# Mutating a minibinder against 30S ribosomal protein S23

Target, 30S ribosomal protein S23: MVYQFLFEKLNVWIDPKELVKLTYLVTKEFPIEEKYGLTNQLRRASISVASNLAEGTSRNTNKDKAHFTTLSFSSLMEVLNQIIIAKELGFLNENNYQKTRTQIENISNKLNALRKVQLNK

Starting binder: HLSYDERLFRAAREIARAMEEAVAAGEPPLTAKDLMDRFDRRDQIVRDGIALALMAPPEGLEGLEKFIDEVQQ

Co-folded model of the target and the binder:
């Protein structure tokens, strides 16, 4: 229990932290015209993945925790949608698209597993 | 007049400082709930700042500054 609890704490924050870092780095090269568009939207969506997880940790019931895990997953899908759009518009190269997509997939799997644990499935 | 990023990083620094002060006073580390009770959780910048401060490693404010430096390069 203690070993698994510590390991779970590290995993919850490490992946969203890396996604936020990657999102800020790749959006630096977006056109300045996107400052309040895709650049801002991607950065805010990536942070919201973490914000919703933090909100969940503050909740008392597993049902409420799972609700915020679901909201975190929704924010993650917003990041995915926006990197697809950014790639199609030529703002995001294939290498950076694949790096970001891989991080999204990793977080998605962990969020699904977390939600199942929260709901005792 | 401040940008979203400037407001976010300012909030995160303030929150990380509160976390450090609790440790220095011998208190248990502040949780997300503790921080949301201390700061106005109705403000999305505050909720985002809490997340950023919690993602910073246990080095507290120093860890947060390293994270901010990395993303602002």
């Amino acid at each position: 229990m203690v070993y698994q609890f510590l390991f779970e704490k590290l995993n919850v924050w490490i992946d969203p932290k890396e996604l936020v870092k990657l999102t800020y780095l790749v959006t630096k090269e977006f056109p300045i015209e996107e400052k309040y568009g895709l650049t801002n939207q991607l950065r805010r969506a990536s942070i919201s993945v973490a914000s919703n997880l933090a909100e969940g940790t503050s909740r008392n019931t597993n049902k409420d925790k799972a609700h915020f895990t679901t909201l975190s997953f929704s924010s993650l899908m917003e990041v995915l949608n926006q990197i697809i759009i950014a790639k199609e518009l030529g703002f995001l190269n294939e290498n950076n698209y694949q790096k970001t997509r891989t991080q999204i997939e990793n977080i998605s799997n962990k969020l699904n597993a977390l939600r199942k644990v929260q709901l005792n499935k | 007049h401040l940008s979203y990023d400037e407001r976010l990083f300012r909030a995160a620094r303030e929150i990380a400082r509160a976390m450090e002060e609790a440790v220095a006073a011998g208190e248990p580390p502040l949780t997300a709930k503790d921080l949301m009770d201390r700061f106005d959780r109705r403000d999305q910048i505050v909720r985002d700042g809490i997340a950023l401060a919690l993602m910073a490693p246990p080095e507290g404010l120093e860890g947060l500054e390293k994270f901010i430096d990395e993303v602002q390069q």

The structures and binding effects described here, however plausible, were computed rather than measured.

## K33→N, M36→K and Q44→L

With K33→N, M36→K and Q44→L, predicted binding was much weaker than for the starting binder, which remained the incumbent, or best design so far. In the binder's second helix, M36 had rested against target A54 and E55. Lysine instead formed a salt bridge with target E55, while binder R41 lost its own bridge to that residue. Both N33 and K36 hydrogen-bonded to target S58, and L44 made no lasting contact. The new polar bonds may not have repaid what was lost.

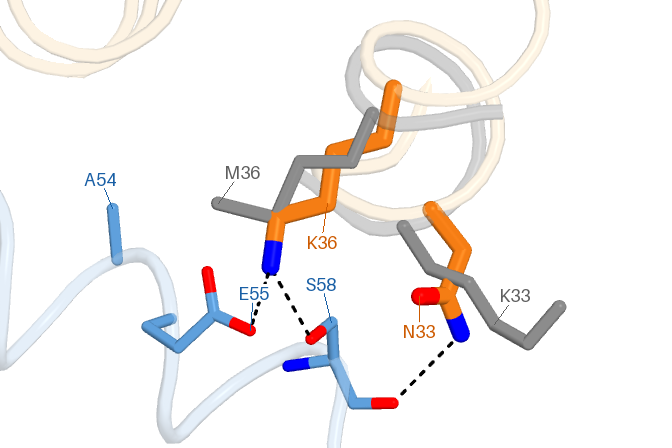
M36→K and K33→N beside target A54, E55 and S58, with old side chains gray, new ones orange and target residues blue. The close-ups each come from a single predicted structure, whose polar contacts are dashed; the description keeps to bonds found in a majority of the models.

## F67→Y

F67→Y was predicted to be tolerated, with little change in binding, and was not kept. From the fourth helix, phenylalanine had touched target K17, V20 and K21. Tyrosine stayed against K17 and hydrogen-bonded to its backbone but left the other two, apparently an even trade.

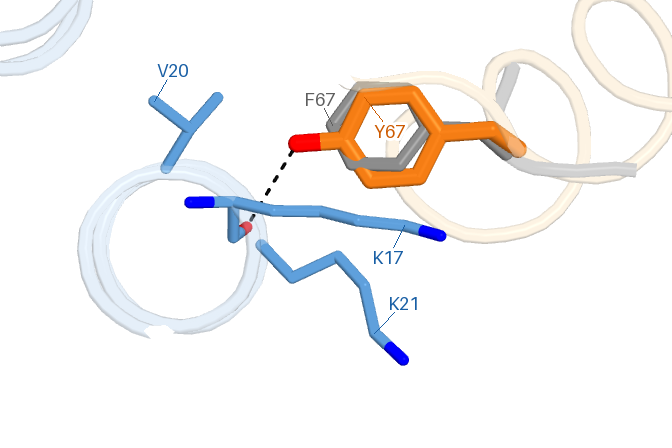
F67→Y with target K17, V20 and K21.

## K33→R, M36→F and D48→R

Computed binding went down with K33→R, M36→F and D48→R. In the third helix, D48 had lain against target I47 and hydrogen-bonded to target S51. Arginine bonded to target S48 instead and brought its positive charge near target R44, a possible penalty. F36 preserved the methionine's contacts, and R33 added hydrogen bonds to target S58 and N60, but the combination did not displace the incumbent.

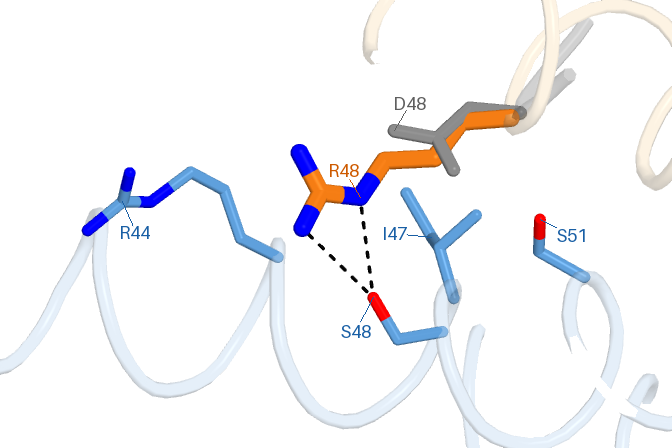
D48→R with target R44, I47, S48 and S51.

## L8→H, F9→T and R41→K

Together, L8→H, F9→T and R41→K were predicted to weaken binding greatly. In the incumbent, F9 leaned on target Y24, L8 grazed target Y24 and I47, and the loop residue R41 paired with target E55. The variant could not be placed reliably on the target, so its contacts were unknown. Making the first helix more polar may have spoiled a hydrophobic patch.

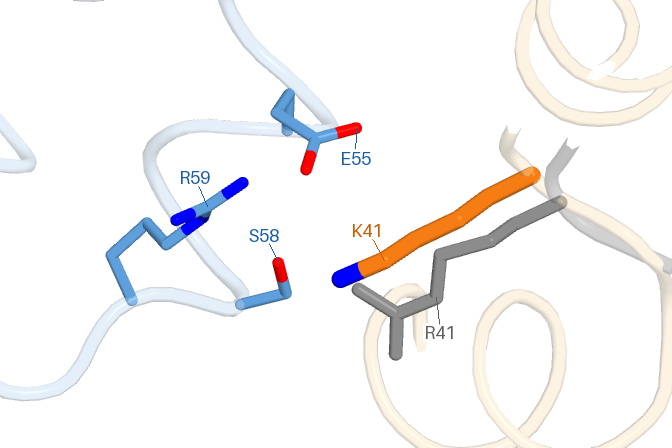
R41→K with target E55, S58 and R59.

## A32→L, D48→Y and F67→W

Predicted binding was far weaker after A32→L, D48→Y and F67→W. L32 settled against target A54 and S58, which lost their contacts with binder M36 and K33, respectively. Y48 spread over more surface but gave up the hydrogen bond to target S51, and W67 touched target V20 and K21. No single mutation could be blamed.

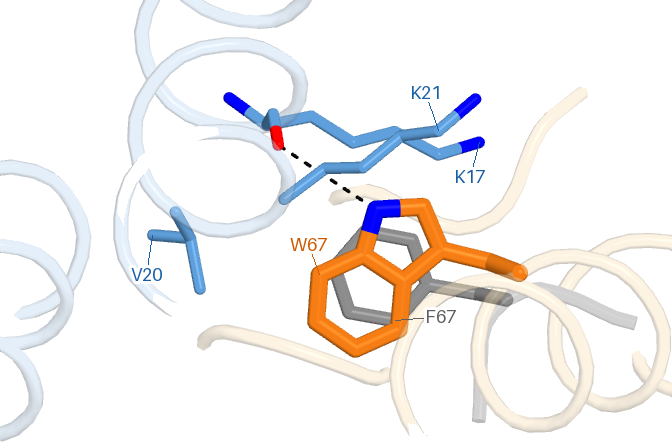
F67→W with target K17, V20 and K21.

## R10→I, A51→G and M55→S

R10→I, A51→G and M55→S sent computed binding sharply down, and no dependable complex emerged. Binder R10 had lacked a stable partner, but A51 had sat against target A50 and S51, and M55 had reached target W13, P16, K17 and A50. Shrinking both probably removed important nonpolar packing, and glycine may also have destabilized the third helix.

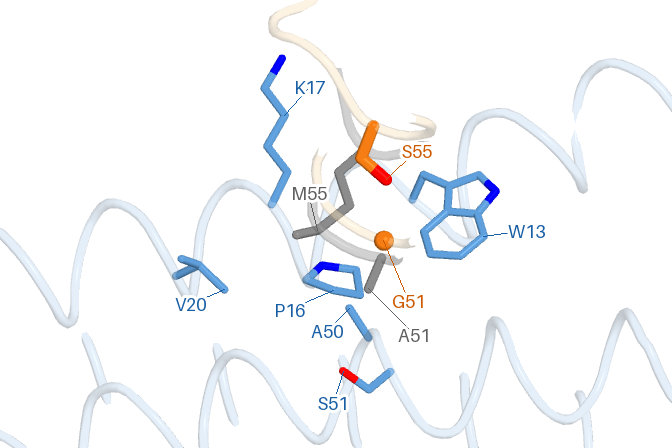
M55→S and A51→G, with the variant laid onto the earlier design's pose, beside target W13, P16, K17, V20, A50 and S51.

## A32→F and D48→Y

The pair A32→F and D48→Y was predicted to be damaging. F32 covered target A54, E55 and S58, while binder K33 and M36 lost their hold on those residues. As with leucine, bulk at position 32 seemed to displace existing packing. Y48 again lacked the hydrogen bond to target S51, and a new salt bridge from binder R47 to target E55 did not rescue the variant.

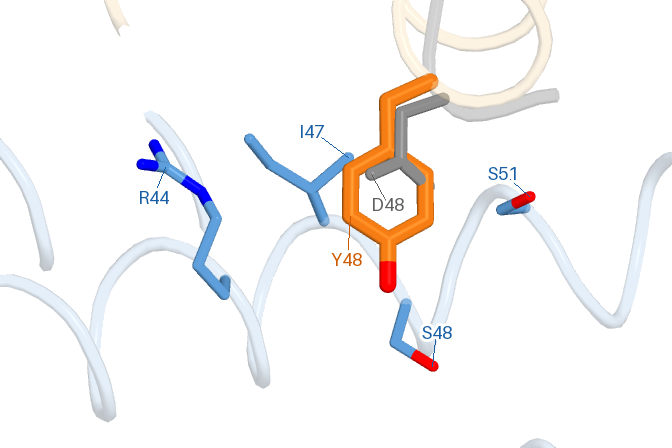
D48→Y with target R44, I47, S48 and S51.

## K33→T, A51→L and Q72→D

With K33→T, A51→L and Q72→D, computed binding went down steeply, leaving no trustworthy bound structure. Previously K33 had touched target S58, and Q72 had only brushed target K28. Binder A51 had lain directly against target A50 and S51, where leucine might not fit, although this variant could not isolate that effect.

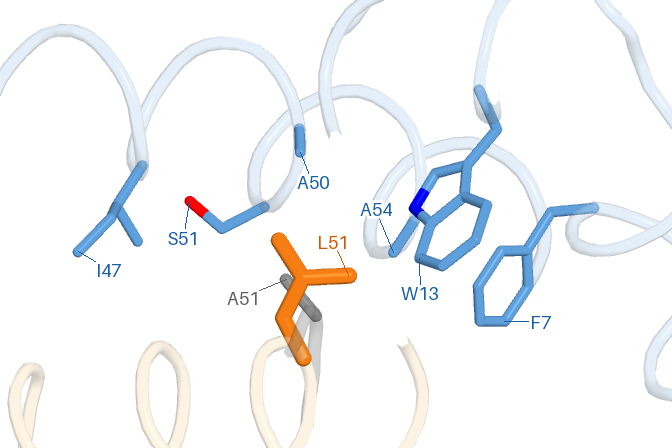
A51→L with target F7, W13, I47, A50, S51 and A54.

## F67→G

F67→G alone made predicted binding much weaker. The ring's contacts with target K17, V20 and K21 vanished, and glycine merely skimmed target K28. Its neighbors shifted too: binder E70 lost its salt bridge to target K21, and binder L64 and I68 replaced V71 against target K21 and Y24. A large ring here appeared to seat the fourth helix.

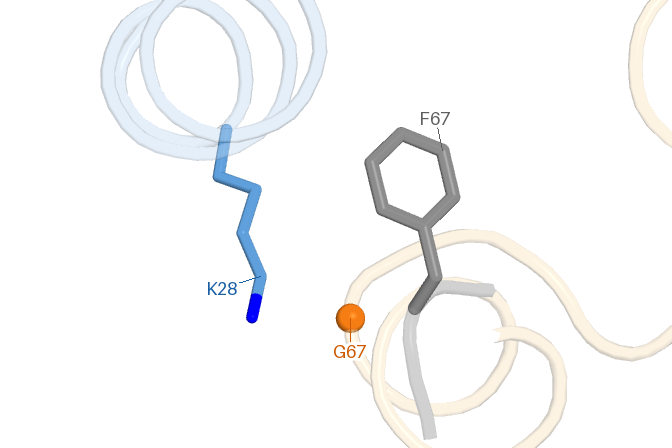
F67→G near target K28, with the old binder laid onto the new pose.

## A56→F

A56→F was predicted to strengthen binding, and this variant became the incumbent. Alanine, in the third helix, had made no persistent contact, whereas phenylalanine reached target K17. Lysine's long hydrocarbon stem offers a surface for an aromatic ring, which may explain the gain. Elsewhere, binder L8 gained contact with target I47, while M55 drew away from target W13 and A50, and F67 from target K17.

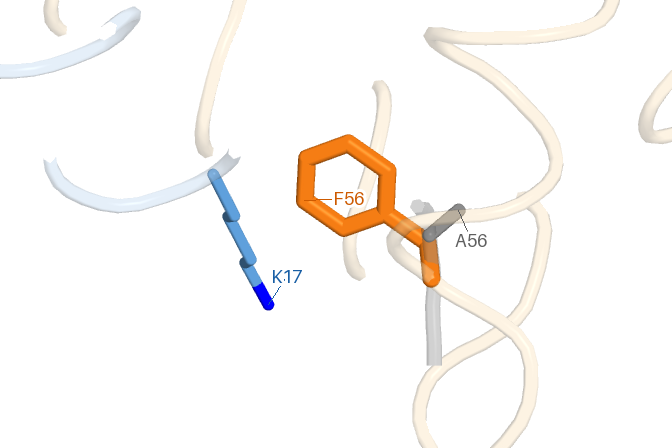
A56→F with target K17.

## M55→K and F67→W

Against the new incumbent, M55→K and F67→W gave far weaker predicted binding. K55 still touched target P16 and K17, adding a backbone hydrogen bond to the latter, and W67 retained target V20 and K21. However, binder L54 lost target W13, and R41 lost a hydrogen bond to target S58. The direct contacts explained little, though placing a charge on a largely nonpolar patch may have been costly.

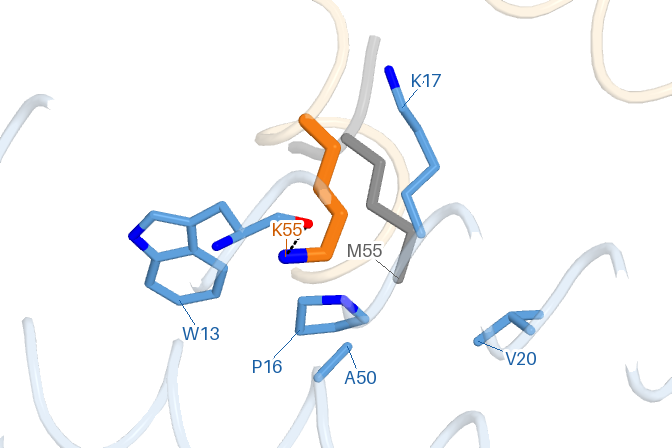
M55→K with target W13, P16, K17, V20 and A50.

## Y4→T, F67→Y and E70→S

Computed binding went down when Y4→T, F67→Y and E70→S were combined. T4 maintained contact with target R44, and Y67 hydrogen-bonded to the backbone of target K17 and K21 but left V20. S70 lost the salt bridge to target K21. Since F67→Y had been neutral in the starting binder, the lost bridge or the smaller residue at position 4 seemed likelier causes.

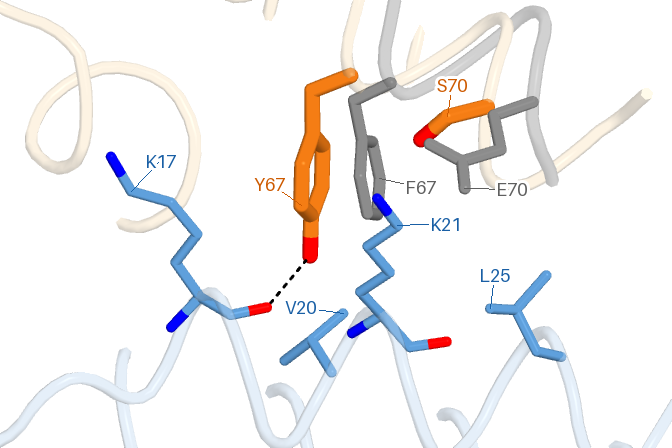
F67→Y and E70→S with target K17, V20, K21 and L25.

## Y4→H, K33→L and A51→I

Y4→H, K33→L and A51→I were predicted to be severely damaging, and the binder's placement became uncertain. Y4 had touched target R44, and K33 target S58. Either contact could have suffered, but this variant also enlarged A51, and branched isoleucine plausibly crowded target A50 and S51.

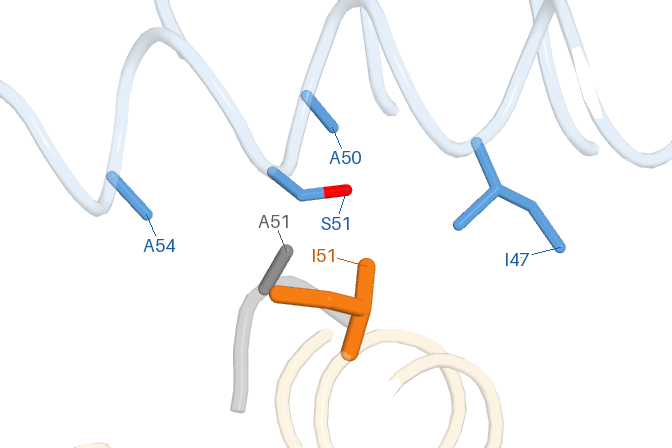
A51→I with target I47, A50, S51 and A54.

## A51→L

By itself, A51→L made predicted binding far weaker, again without a reliable complex. This mutation was therefore sufficient for a large loss. Alanine's methyl group probably filled the available space against target A50 and S51, so that a longer side chain would force the helices apart.

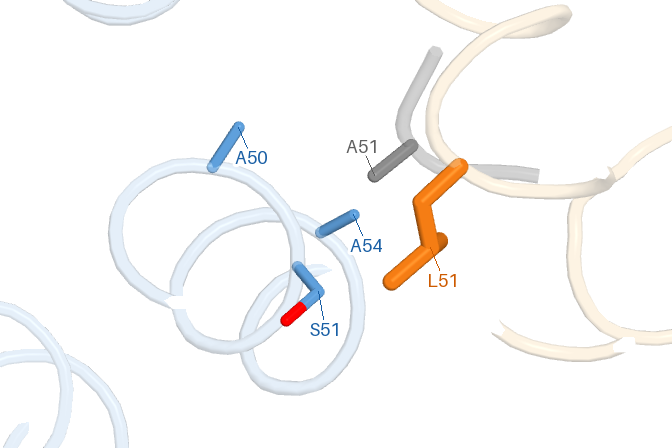
A51→L with target A50, S51 and A54.

## M36→F and P57→Q

Computed binding went up with M36→F and P57→Q, and both joined A56→F in the incumbent. F36 kept target A54 and E55 and extended to S58. Binder M55 regained target W13 and A50, and F56 reached target K21, although F67 lost target V20 and Q73 its backbone hydrogen bond to target K28. Q57 had no regular partner, but replacing proline may have relaxed the third helix. The credit could not be divided, and M36→F had also appeared in an earlier, rejected combination.

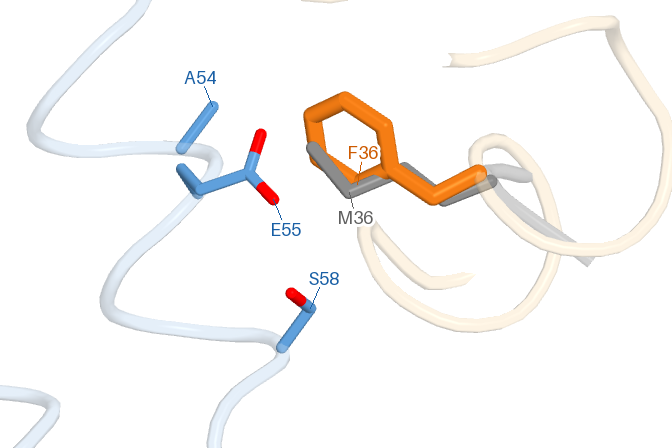
M36→F with target A54, E55 and S58.

## R47→K and D48→R

R47→K with D48→R was predicted to weaken binding. K47 formed a salt bridge with target E55, which arginine had scarcely reached. R48 again exchanged the hydrogen bond to target S51 for one to S48 and lay against target R44. In the first helix, binder D5 lost target Y24 and L8 lost target I47, suggesting that the long arginine disturbed nearby packing.

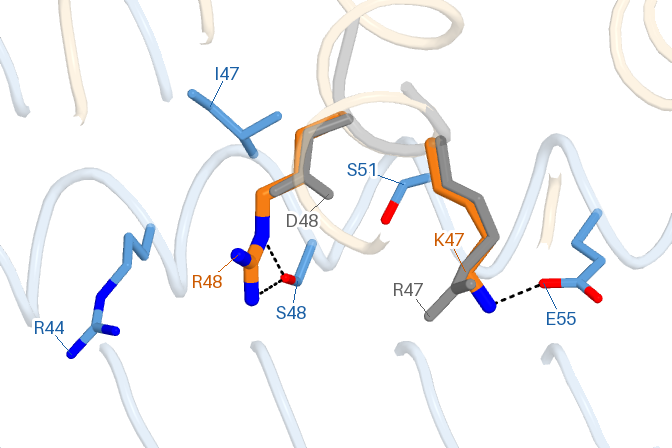
D48→R and R47→K with target R44, I47, S48, S51 and E55.

## Q73→D

Q73→D left predicted binding essentially unchanged, and the incumbent stayed. Both residues only grazed target K28. Aspartate formed no salt bridge despite its complementary charge, perhaps because the binder's terminus was too mobile.

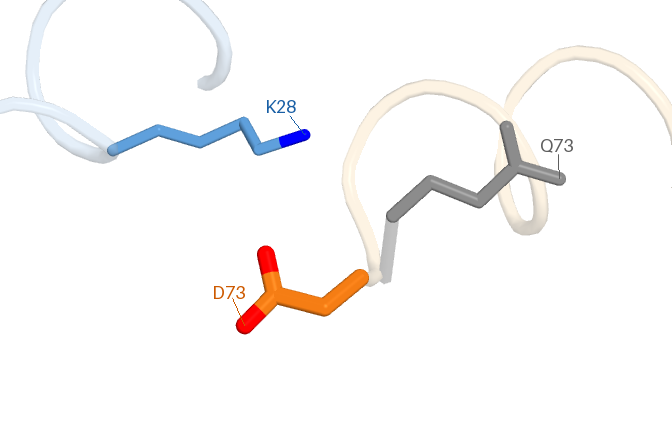
Q73→D with target K28.

## M55→L, P58→D and F67→W

Predicted binding was stronger with M55→L, P58→D and F67→W, and all three were kept. Leucine preserved methionine's contacts with target W13, P16, K17, V20 and A50. The broader W67 ring added target V20 to K21 and Y24. D58 made no sustained contact, so any contribution was probably indirect. The individual effects were unresolved, but F67→W was evidently compatible with a gain, which pointed to its companions in the earlier losses.

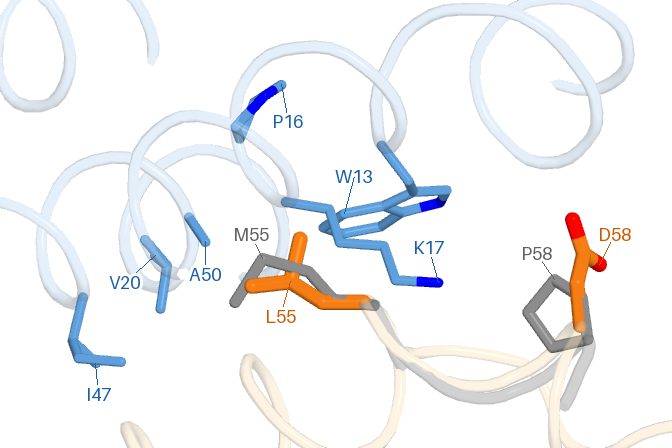
M55→L and P58→D with target W13, P16, K17, V20, I47 and A50.

## The resulting design and what the target favors

The best design carried M36→F, M55→L, A56→F, P57→Q, P58→D and F67→W. Its interface was modelled with confidence, and its predicted binding was far stronger than the starting binder's.

Final binder: HLSYDERLFRAAREIARAMEEAVAAGEPPLTAKDLFDRFDRRDQIVRDGIALALLFQDEGLEGLEKWIDEVQQ

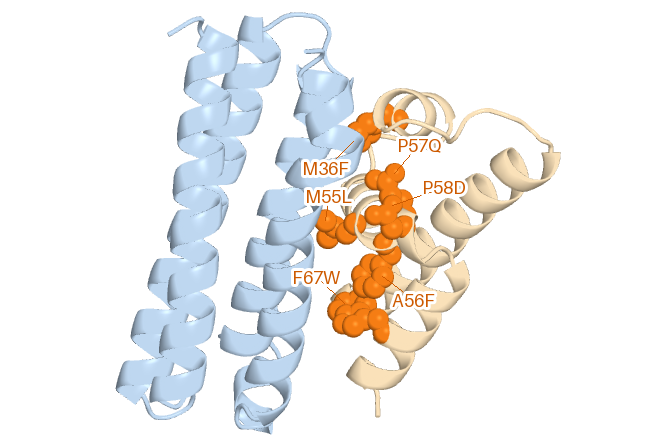
The whole final complex, with the target pale blue, the binder pale orange and side chains that differ from the start as orange spheres.

The predictions favored a closely fitted, largely nonpolar core: alanine at binder position 51 against target A50 and S51, leucine or methionine at 55 on the patch around target W13, P16 and V20, and leucine at 54 beside target W13. Aromatic rings suited the flanks, with position 56 on target K17 and K21, 67 on target V20, K21 and Y24, and 36 on target A54, E55 and S58. The first helix retained Y4, L8 and F9 against target R44, I47 and Y24, respectively.

Polar contacts completed the favored interface. Binder D48 hydrogen-bonded to target S51, D5 engaged target Y24 and R43, and R47 and E59 formed salt bridges with target E55 and K17, respectively.

The predictions argued most clearly against enlarging binder position 51 or stripping the side chain from 67. On the weaker evidence of combined mutations, they also disfavored bulk at 32 or 48, polar residues at 8, 9 or 55, and keeping the prolines at 57 and 58. Extra hydrogen bonds and salt bridges did not by themselves ensure stronger predicted binding, whereas each predicted gain came with new packing by an aromatic ring.